# Design review: a minibinder against a phosphotransferase EIIA protein

The target was the phosphoenolpyruvate-dependent sugar phosphotransferase system EIIA 2 protein from Bacilli.

Target sequence: MVNVIDKNLVVLDLDAKSKEEVFNRLADILDKDGRLNDKEEYIENVKAREATATTGIGFGIAIPHGKTDAVKDVSVIIGRLKQPVDWNSMDGKPVKMIFQIAVPESSKGDDHLRLLSELSRKLIHEEFREAMFQANSVNEVLNLLGNSLEKKETVEDF

Starting binder sequence: EPSLLIVQDNGDGTYDVSGMGTMKIEELEKYLKKIAKKNPKLKKFVKKALKQLKKRPDFIAIPIQ

Computed backbone of the complex, before any changes:
Amino acid sequence: MVNVIDKNLVVLDLDAKSKEEVFNRLADILDKDGRLNDKEEYIENVKAREATATTGIGFGIAIPHGKTDAVKDVSVIIGRLKQPVDWNSMDGKPVKMIFQIAVPESSKGDDHLRLLSELSRKLIHEEFREAMFQANSVNEVLNLLGNSLEKKETVEDF
Amino acid sequence: EPSLLIVQDNGDGTYDVSGMGTMKIEELEKYLKKIAKKNPKLKKFVKKALKQLKKRPDFIAIPIQ
């Protein structure tokens, strides 16, 4: 089973200057990590979802996402932006950190909802957001997430 | 205390609202209007959320601080 996130899917110094550049850059990384069947189709799926309603949830964070068979494996990629990027966020502030989700349309119907729910449970808390903004390494980011994004079969969470 | 409400569409006519359980769309809209009335600083955020809910997104976030 492929993990939802690995060390190649954390980018701590993403130099992107627009929402569309973020989508392109993170999709390229997902594709190089073997996560996509069709990079361009995935990007268009993410853009279409973003056009429905902003995924900029506030406090400098966005959760762009796509559900399409252009995705091979359920994945999350994290990008911390070198500079803030406008996202038309719910609180009117620019985005500094991205949790981008990729889910195959053929996957079981709750992976999409599960990932949004697990990320939301963490992101509503200031302590978690501050820890993510202050993280100094990819391993620190992965440790903060622990196994929270993985499907649970009686796995203990610490 | 949470600083956001996260609202997710369950696909069955209900929405999962972080920290508050599940609501139908009508209950959610009534609740959002109530919090905007109690806290005028949130009125702009609620107005944006109500507008976006009409497009039936899979989730939206509403700042509540």
């Amino acid at each position: 089973m492929v993990n939802v996130i690995d060390k190649n899917l954390v980018v701590l110094d993403l130099d992107a200057k627009s929402k569309e550049e973020v989508f392109n850059r993170l999709a390229d990384i997902l594709d190089k990590d073997g996560r996509l069947n069709d990079k361009e189709e995935y990007i268009e799926n993410v853009k279409a979802r973003e056009a429905t309603a902003t995924t900029g949830i506030g406090f400098g964070i966005a959760i762009p996402h796509g559900k399409t068979d252009a995705v091979k494996d359920v994945s999350v990629i994290i990008g911390r932006l070198k500079q803030p990027v406008d996202w038309n966020s719910m609180d009117g502030k620019p985005v500094k950190m991205i949790f981008q989700i990729a889910v195959p349309e053929s996957s079981k119907g709750d992976d999409h909802l599960r990932l949004l729910s697990e990320l939301s449970r963490k992101l509503i808390h200031e302590e978690f957001r501050e820890a993510m903004f202050q993280a100094n390494s990819v391993n620190e980011v992965l440790n903060l997430l622990g196994n929270s994004l993985e499907k649970k079969e009686t796995v203990e969470d610490f | 205390e949470p600083s956001l409400l996260i609202v997710q569409d369950n696909g069955d006519g209900t929405y999962d609202v972080s920290g508050m359980g599940t609501m139908k769309i009508e209950e959610l809209e009534k609740y959002l209007k109530k919090i905007a009335k109690k806290n005028p600083k949130l009125k702009k955020f609620v107005k944006k959320a109500l507008k976006q809910l009409k497009k039936r997104p899979d989730f939206i976030a509403i700042p509540i601080q």

All structures and binding outcomes were computed by a model that judged predicted interfaces, and none was measured.

## 1. Binder positions 9, 48 and 58

Histidine in place of Asp9, arginine in place of Lys48 and leucine in place of Asp58 were predicted to be severely damaging, so the starting design remained the reference. No reliable complex emerged.

Lys48 had hydrogen-bonded to target Asn88 and Ser89, while Asp58 had formed a salt bridge with target Arg49 and hydrogen bonds with His65 and His112. Asp9 had only grazed the target. Leucine cannot replace a carboxylate's polar bonds, which made it a plausible cause, though not an isolated one.

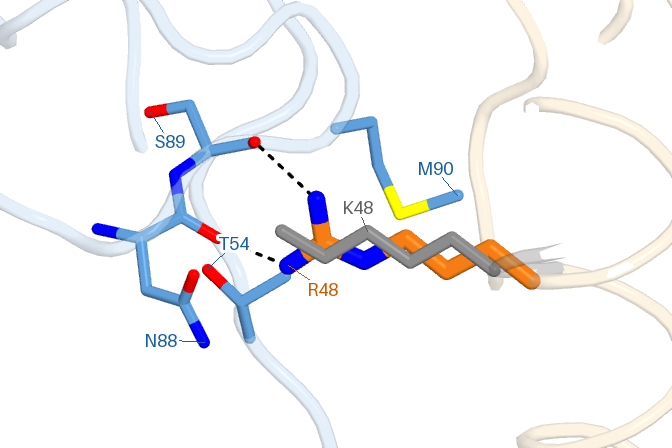
Arginine in place of binder Lys48 near target Asn88, Ser89 and Met90, with the old side chain gray, the new one orange and target residues blue. Each close-up shows one of several predicted models, with close polar atoms joined by dashes; the text counts only contacts that most of the models share.

## 2. Binder positions 52 and 59

With aspartate in place of Gln52 and glutamate in place of Phe59, the design was far inferior by the score and was dropped. It could not be placed on the target with confidence.

Binder Phe59 had nestled among target residues including Ile57, Ile63 and Leu116, and Gln52 had hydrogen-bonded to the backbone of target Thr54. Burying a charge at the ring's largely nonpolar site was probably costly, although the shorter aspartate may also have contributed.

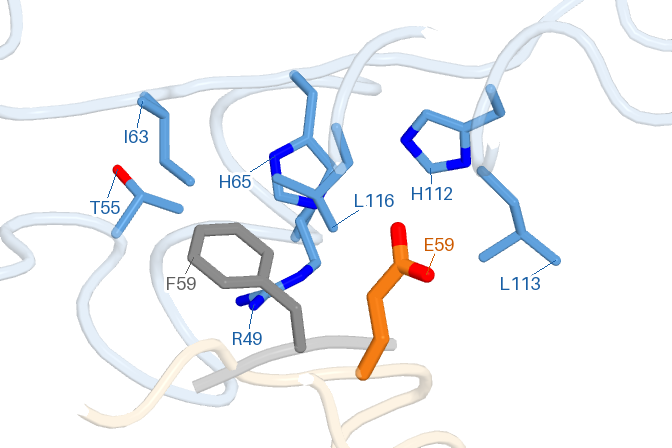
Glutamate in place of binder Phe59, with target Arg49, Ile63, His65 and Leu116.

## 3. Binder positions 6, 45 and 55

Alanine in place of Ile6, isoleucine in place of Phe45 and asparagine in place of Lys55 were together predicted to be beneficial, and this design became the reference.

Asn55 kept the contact with target Thr52 and added a hydrogen bond to its backbone, a natural role for a short amide. Ile45 lay against target Asp91, as phenylalanine had. Ala6 gave up target Ile124 and scarcely reached Ser120, but binder Leu4 now met Ile124. No single change could be credited.

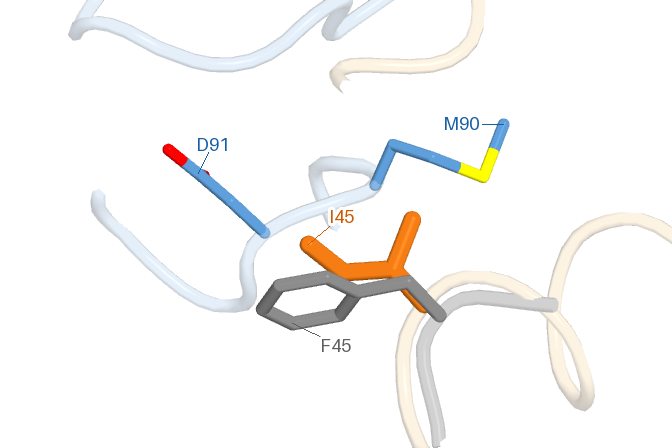
Isoleucine in place of binder Phe45, beside target Met90 and Asp91.

## 4. Binder positions 8 and 18

Phenylalanine in place of Gln8 and arginine in place of Ser18 were computed to be favorable, and both were carried forward.

Gln8 had rested on target Leu113, whereas the ring covered Leu116 and Ser117. Ser18 had made no lasting contact, but the longer arginine hydrogen-bonded to target Ser117 and lay along Arg121. Fuller coverage of this target helix apparently outweighed any repulsion between the arginines.

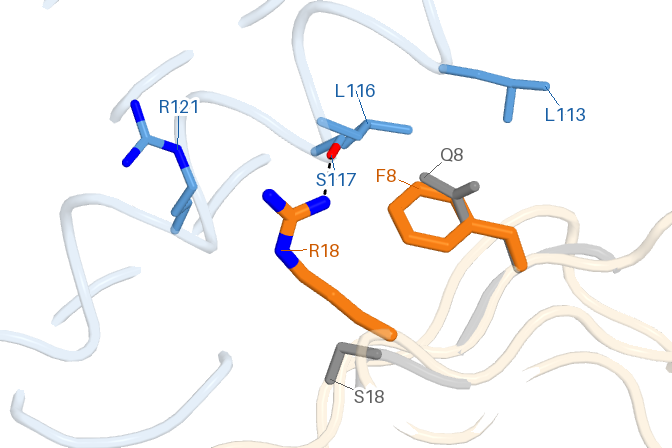
Phenylalanine in place of binder Gln8 and arginine in place of Ser18, with target Leu113, Leu116, Ser117 and Arg121.

## 5. Binder positions 4 and 9

The design with phenylalanine in place of Leu4 and asparagine in place of Asp9 was superior by the score and became the reference.

Leucine had touched target Ile57 and Ile124, and the larger ring also reached target Phe59, Ser120 and Leu123. Nearby, binder Pro2 regained contact with target Ile124, and Ser3 recovered hydrogen bonds to that residue's backbone and to target Arg129. Position 9 had no stable contact before or after, so better filling of this hydrophobic patch was the likelier explanation.

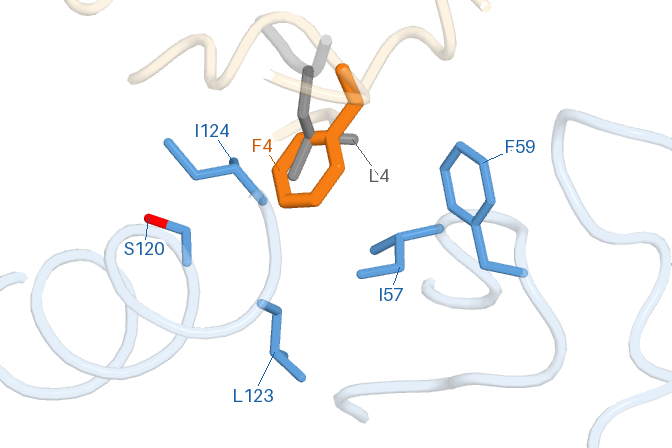
Phenylalanine in place of binder Leu4, among target Ile57, Phe59, Ser120, Leu123 and Ile124.

## 6. Binder positions 4, 33 and 62

Leucine in place of Phe4, arginine in place of Lys33 and phenylalanine in place of Ile62 were predicted to be neutral, leaving the reference unchanged.

Leu4 retained only target Ile57 and Ile124, and binder Ser3 lost its backbone bond to Ile124. Meanwhile, binder Phe62 and Ile45 both gained contact with target Met90, which may have offset those losses. Position 33 stayed off the interface.

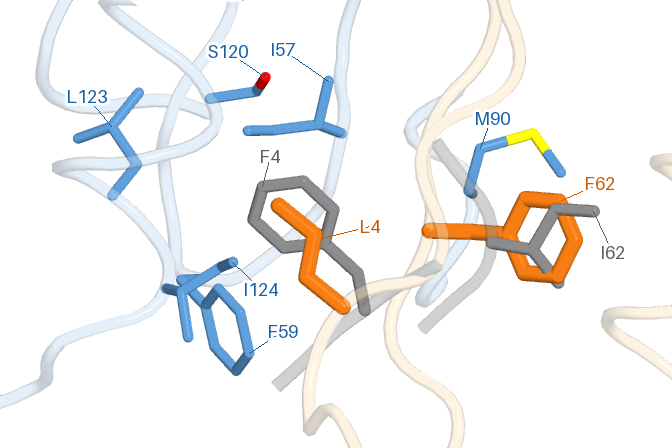
Leucine in place of binder Phe4 and phenylalanine in place of Ile62, with target Ile57, Met90 and Ile124.

## 7. Binder positions 4, 62 and 64

A design combining leucine in place of Phe4, phenylalanine in place of Ile62 and threonine in place of Ile64 was about level with the reference by the score and was not adopted.

Leucine no longer reached target Phe59 or Leu123, while Phe62 found target Met90. Neither residue at position 64 engaged the target. Packing again seemed to have been traded between two sites.

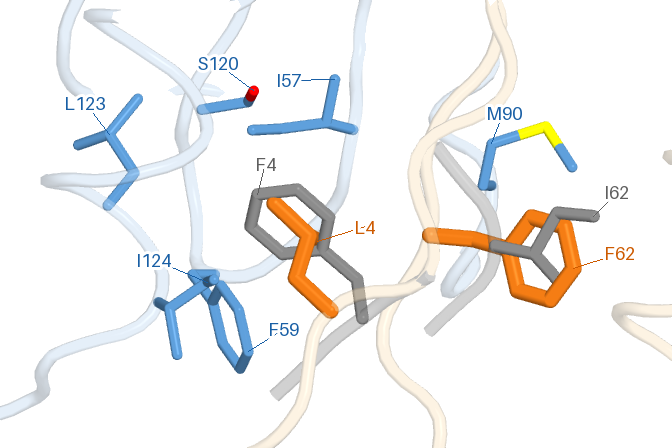
Leucine in place of binder Phe4 and phenylalanine in place of Ile62, with target Phe59, Met90 and Leu123.

## 8. Binder positions 4 and 29

Leucine in place of Phe4 with lysine in place of Glu29 was predicted to be deleterious, and the reference stood.

Leu4 only skimmed the patch that the ring had filled, and binder Ser3 lost its hydrogen bonds to target Ile124 and Arg129. Position 29 lay outside the interface, which pointed to the leucine, although an indirect effect of the charge reversal remained possible.

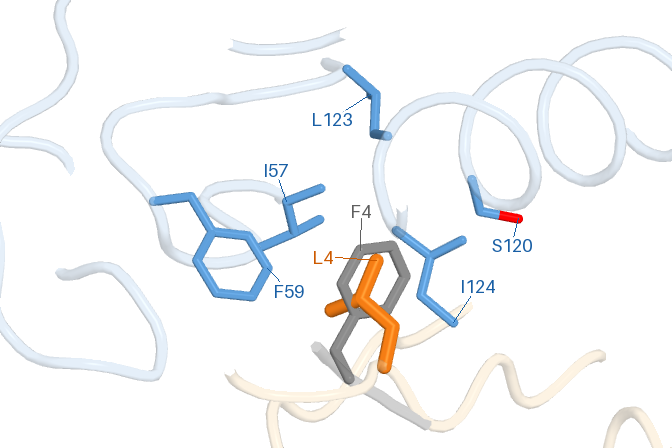
Leucine in place of binder Phe4, near target Ile57, Phe59, Ser120 and Ile124.

## 9. Binder positions 4 and 62

Leucine in place of Phe4 and phenylalanine in place of Ile62 were predicted to be tolerated, without displacing the reference.

Leu4 kept most of the patch but missed target Leu123, and binder Ser3 lost hydrogen bonds to target Ile124 and Arg129. Binder Phe62 and Ile45 met target Met90. Since this pair alone fared like designs 6 and 7, their additional changes probably mattered little.

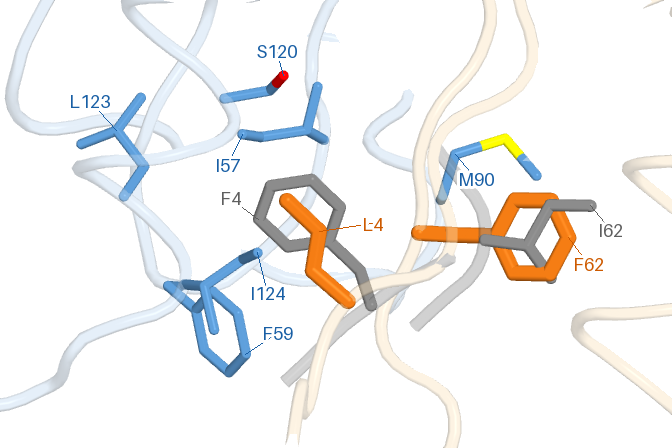
Leucine in place of binder Phe4 and phenylalanine in place of Ile62, with target Met90, Leu123 and Ile124.

## 10. Binder positions 4 and 37

With leucine in place of Phe4 and arginine in place of Lys37, the design was computed to be unfavorable and was set aside.

Position 4 withdrew from target Phe59, Ser120 and Leu123, and binder Ser3 again lost bonds to target Ile124 and Arg129. The change at position 37 preserved the charge and made no contact, so the missing ring was the probable cause.

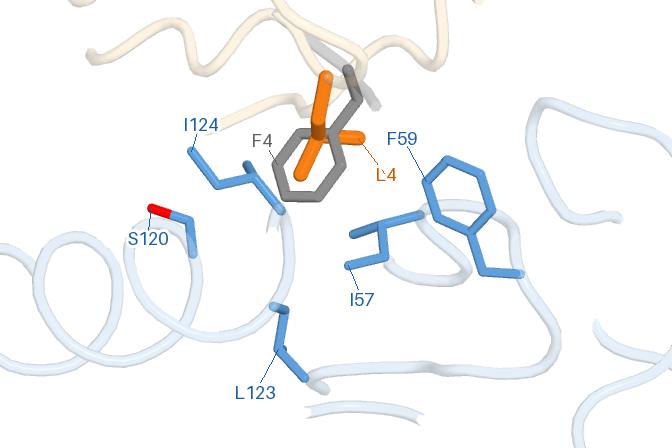
Leucine in place of binder Phe4, with target Ile57, Phe59, Leu123 and Ile124.

## 11. Binder positions 4 and 59

Glycine in place of Phe4 and glutamine in place of Phe59 were predicted to be strongly deleterious, and neither was kept. The model found no convincing bound arrangement.

Binder Phe59 had sat against target Ile63, Leu116 and Ser120, next to the patch covered by Phe4. Glycine offers no side chain and glutamine is polar, so together they probably stripped the interface of its hydrophobic center.

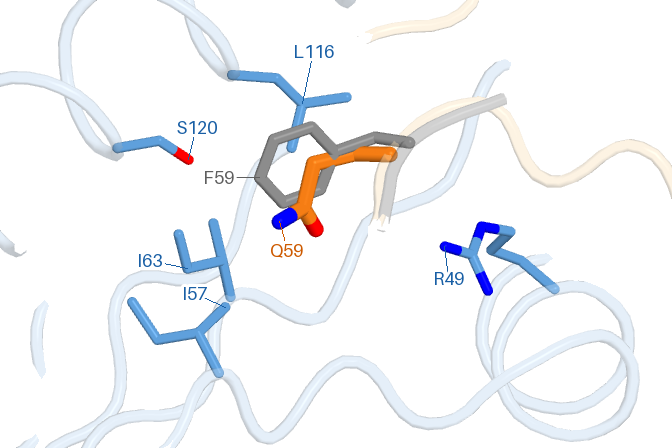
Glutamine in place of binder Phe59, with target Arg49, Ile63, Leu116 and Ser120.

## 12. Binder positions 4 and 34

Pairing leucine in place of Phe4 with glutamate in place of Lys34 gave a design that was inferior by the score, so the reference held.

Leu4 touched only target Ile57 and Ile124, binder Pro2 left Ile124, and binder Ser3 lost hydrogen bonds. Position 34 had no persistent partner on the target with either charge, again suggesting that the loss arose at the binder's N-terminus.

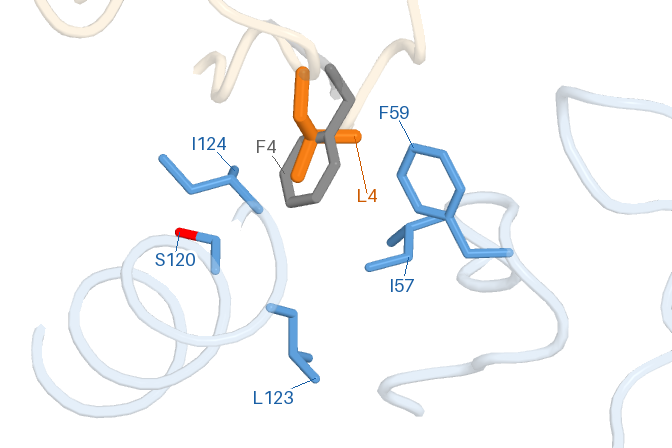
Leucine in place of binder Phe4, beside target Ile57, Ser120 and Ile124.

## 13. Binder positions 4, 31 and 33

Leucine in place of Phe4, phenylalanine in place of Tyr31 and arginine in place of Lys33 were predicted to be damaging and were discarded.

Packing at position 4 shrank as before, binder Phe59 lost target Ser120, and positions 31 and 33 remained off the interface. Binder Ile45 gained target Met90, but without Phe62 that contact was apparently too little compensation.

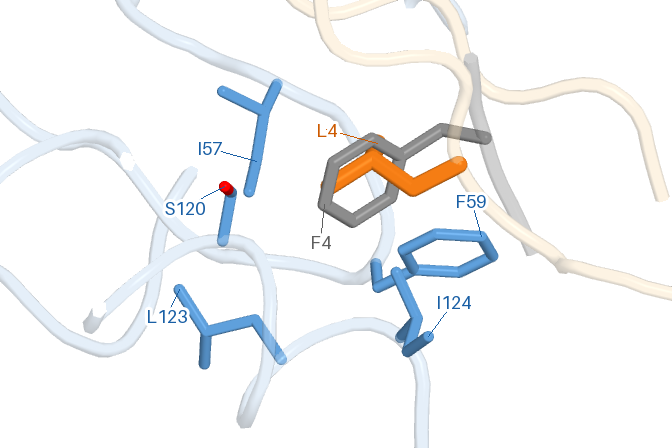
Leucine in place of binder Phe4, with target Ile57, Ser120, Leu123 and Ile124.

## 14. Binder positions 33 and 62

Arginine in place of Lys33 and phenylalanine in place of Ile62 were predicted to be neutral, and the reference was retained.

Binder Phe62 and Ile45 reached target Met90, while Arg33 made no contact. Even with Phe4 present, binder Pro2 lost its packing on target Ile124 and Ser3 lost its backbone pairing with that residue. The gain at Met90 may therefore have carried a cost elsewhere.

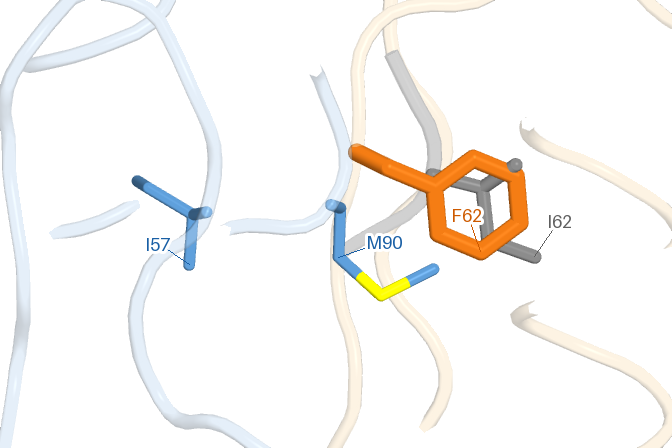
Phenylalanine in place of binder Ile62, near target Ile57 and Met90.

## 15. Binder positions 56, 62 and 64

Lysine in place of Arg56, phenylalanine in place of Ile62 and threonine in place of Ile64 were predicted to be tolerated but were not carried forward.

Positions 56 and 64 did not engage the target. As in design 14, new packing on target Met90 came with lost contacts at target Phe59 and Ile124, and the effects appeared to cancel.

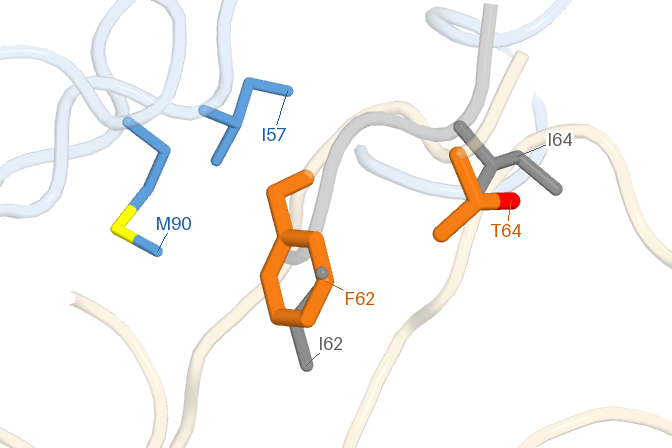
Phenylalanine in place of binder Ile62 and threonine in place of Ile64, with target Ile57 and Met90.

## 16. Binder positions 4 and 8

Leucine in place of Phe4 and histidine in place of Phe8 were computed to be unfavorable, so both phenylalanines stayed.

Leu4 lost target Phe59 and Leu123, while the more polar His8 touched target Leu113 instead of Leu116 and Ser117. Other Leu4 designs had fared similarly, leaving the histidine's own effect unclear.

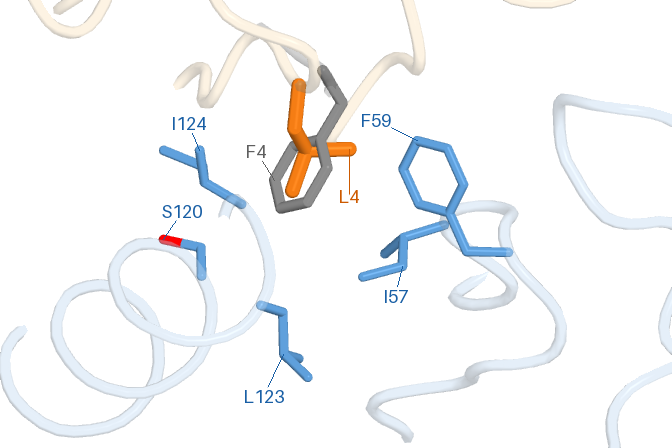
Leucine in place of binder Phe4, among target Ile57, Phe59, Ser120 and Leu123.

## 17. Binder positions 3, 48 and 58

The design with glutamate in place of Ser3, tyrosine in place of Lys48 and glutamine in place of Asp58 was far inferior by the score and was rejected.

Glu3 formed a salt bridge with target Arg129, but approached the like-charged Glu126 and lost the bonds to Ile124. Tyr48 kept a hydrogen bond to the backbone of target Asn88 but not Ser89. Uncharged Gln58 held only target His112, losing Arg49 and His65. Design 1 had also replaced Lys48 and Asp58, suggesting that at least one was important.

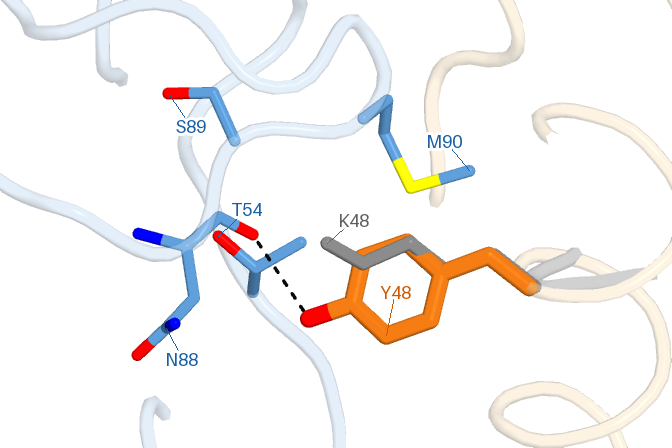
Tyrosine in place of binder Lys48, with target Thr54, Asn88, Ser89 and Met90.

## 18. Binder positions 3, 6 and 59

Alanine in place of Ser3, serine in place of Ala6 and leucine in place of Phe59 were predicted to be deleterious, and the reference stood.

Ala3 touched target Phe59 and Ile124 but made none of serine's hydrogen bonds, and position 6 remained marginal. Leu59 kept the backbone bond to target Arg49 and contact with Leu116, yet fell short of Ile63 and Ser120. Either the lost bonds or the thinner packing could have explained the result.

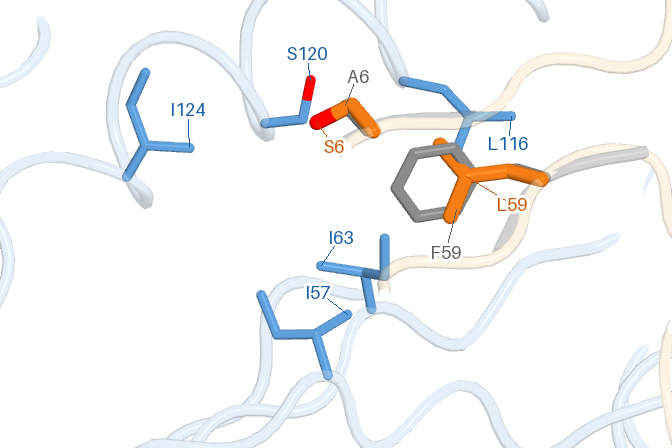
Leucine in place of binder Phe59 and serine in place of Ala6, with target Ile63, Leu116, Ser120 and Ile124.

## The final design and what the predictions favored

Design 5 was the best overall, far superior to the start by the score and with a confidently predicted interface. Its accumulated changes were Phe4, Ala6, Phe8, Asn9, Arg18, Ile45 and Asn55.

Final binder sequence: EPSFLAVFNNGDGTYDVRGMGTMKIEELEKYLKKIAKKNPKLKKIVKKALKQLKNRPDFIAIPIQ

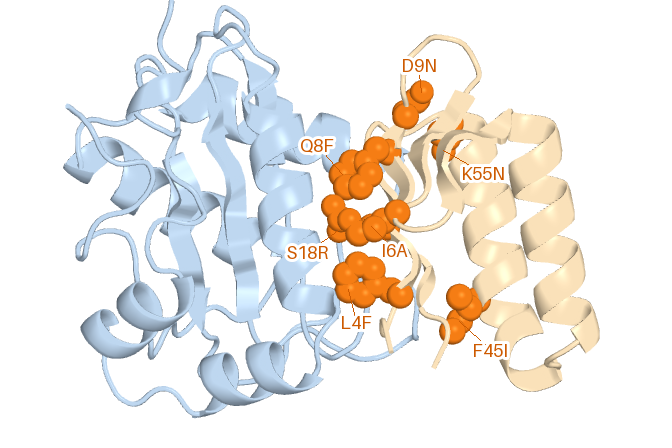
The final complex, with the target pale blue, the binder pale orange and side chains that differ from the start as orange spheres.

The predictions favored aromatic rings at binder positions 4 and 59, the first covering target Ile57, Phe59, Leu123 and Ile124, and the second target Ile63 and Leu116. Around them, they favored matched polar groups: Ser3 for target Ile124 and Arg129, Lys48 for the target loop at Asn88 and Ser89, and Asp58 for target Arg49, His65 and His112. Binder Phe8 and Arg18 along the target helix, and Asn55 at target Thr52, belonged to combinations predicted to be advantageous, though none was tested alone.

Phenylalanine at binder position 62 seemed to offset leucine at position 4 but added no net benefit alongside Phe4, and changes to the binder's first helix brought no evident gain. The predictions argued against shrinking either central ring, and most strongly against designs that put a polar or charged side chain at binder position 59 or replaced Lys48 and Asp58 together.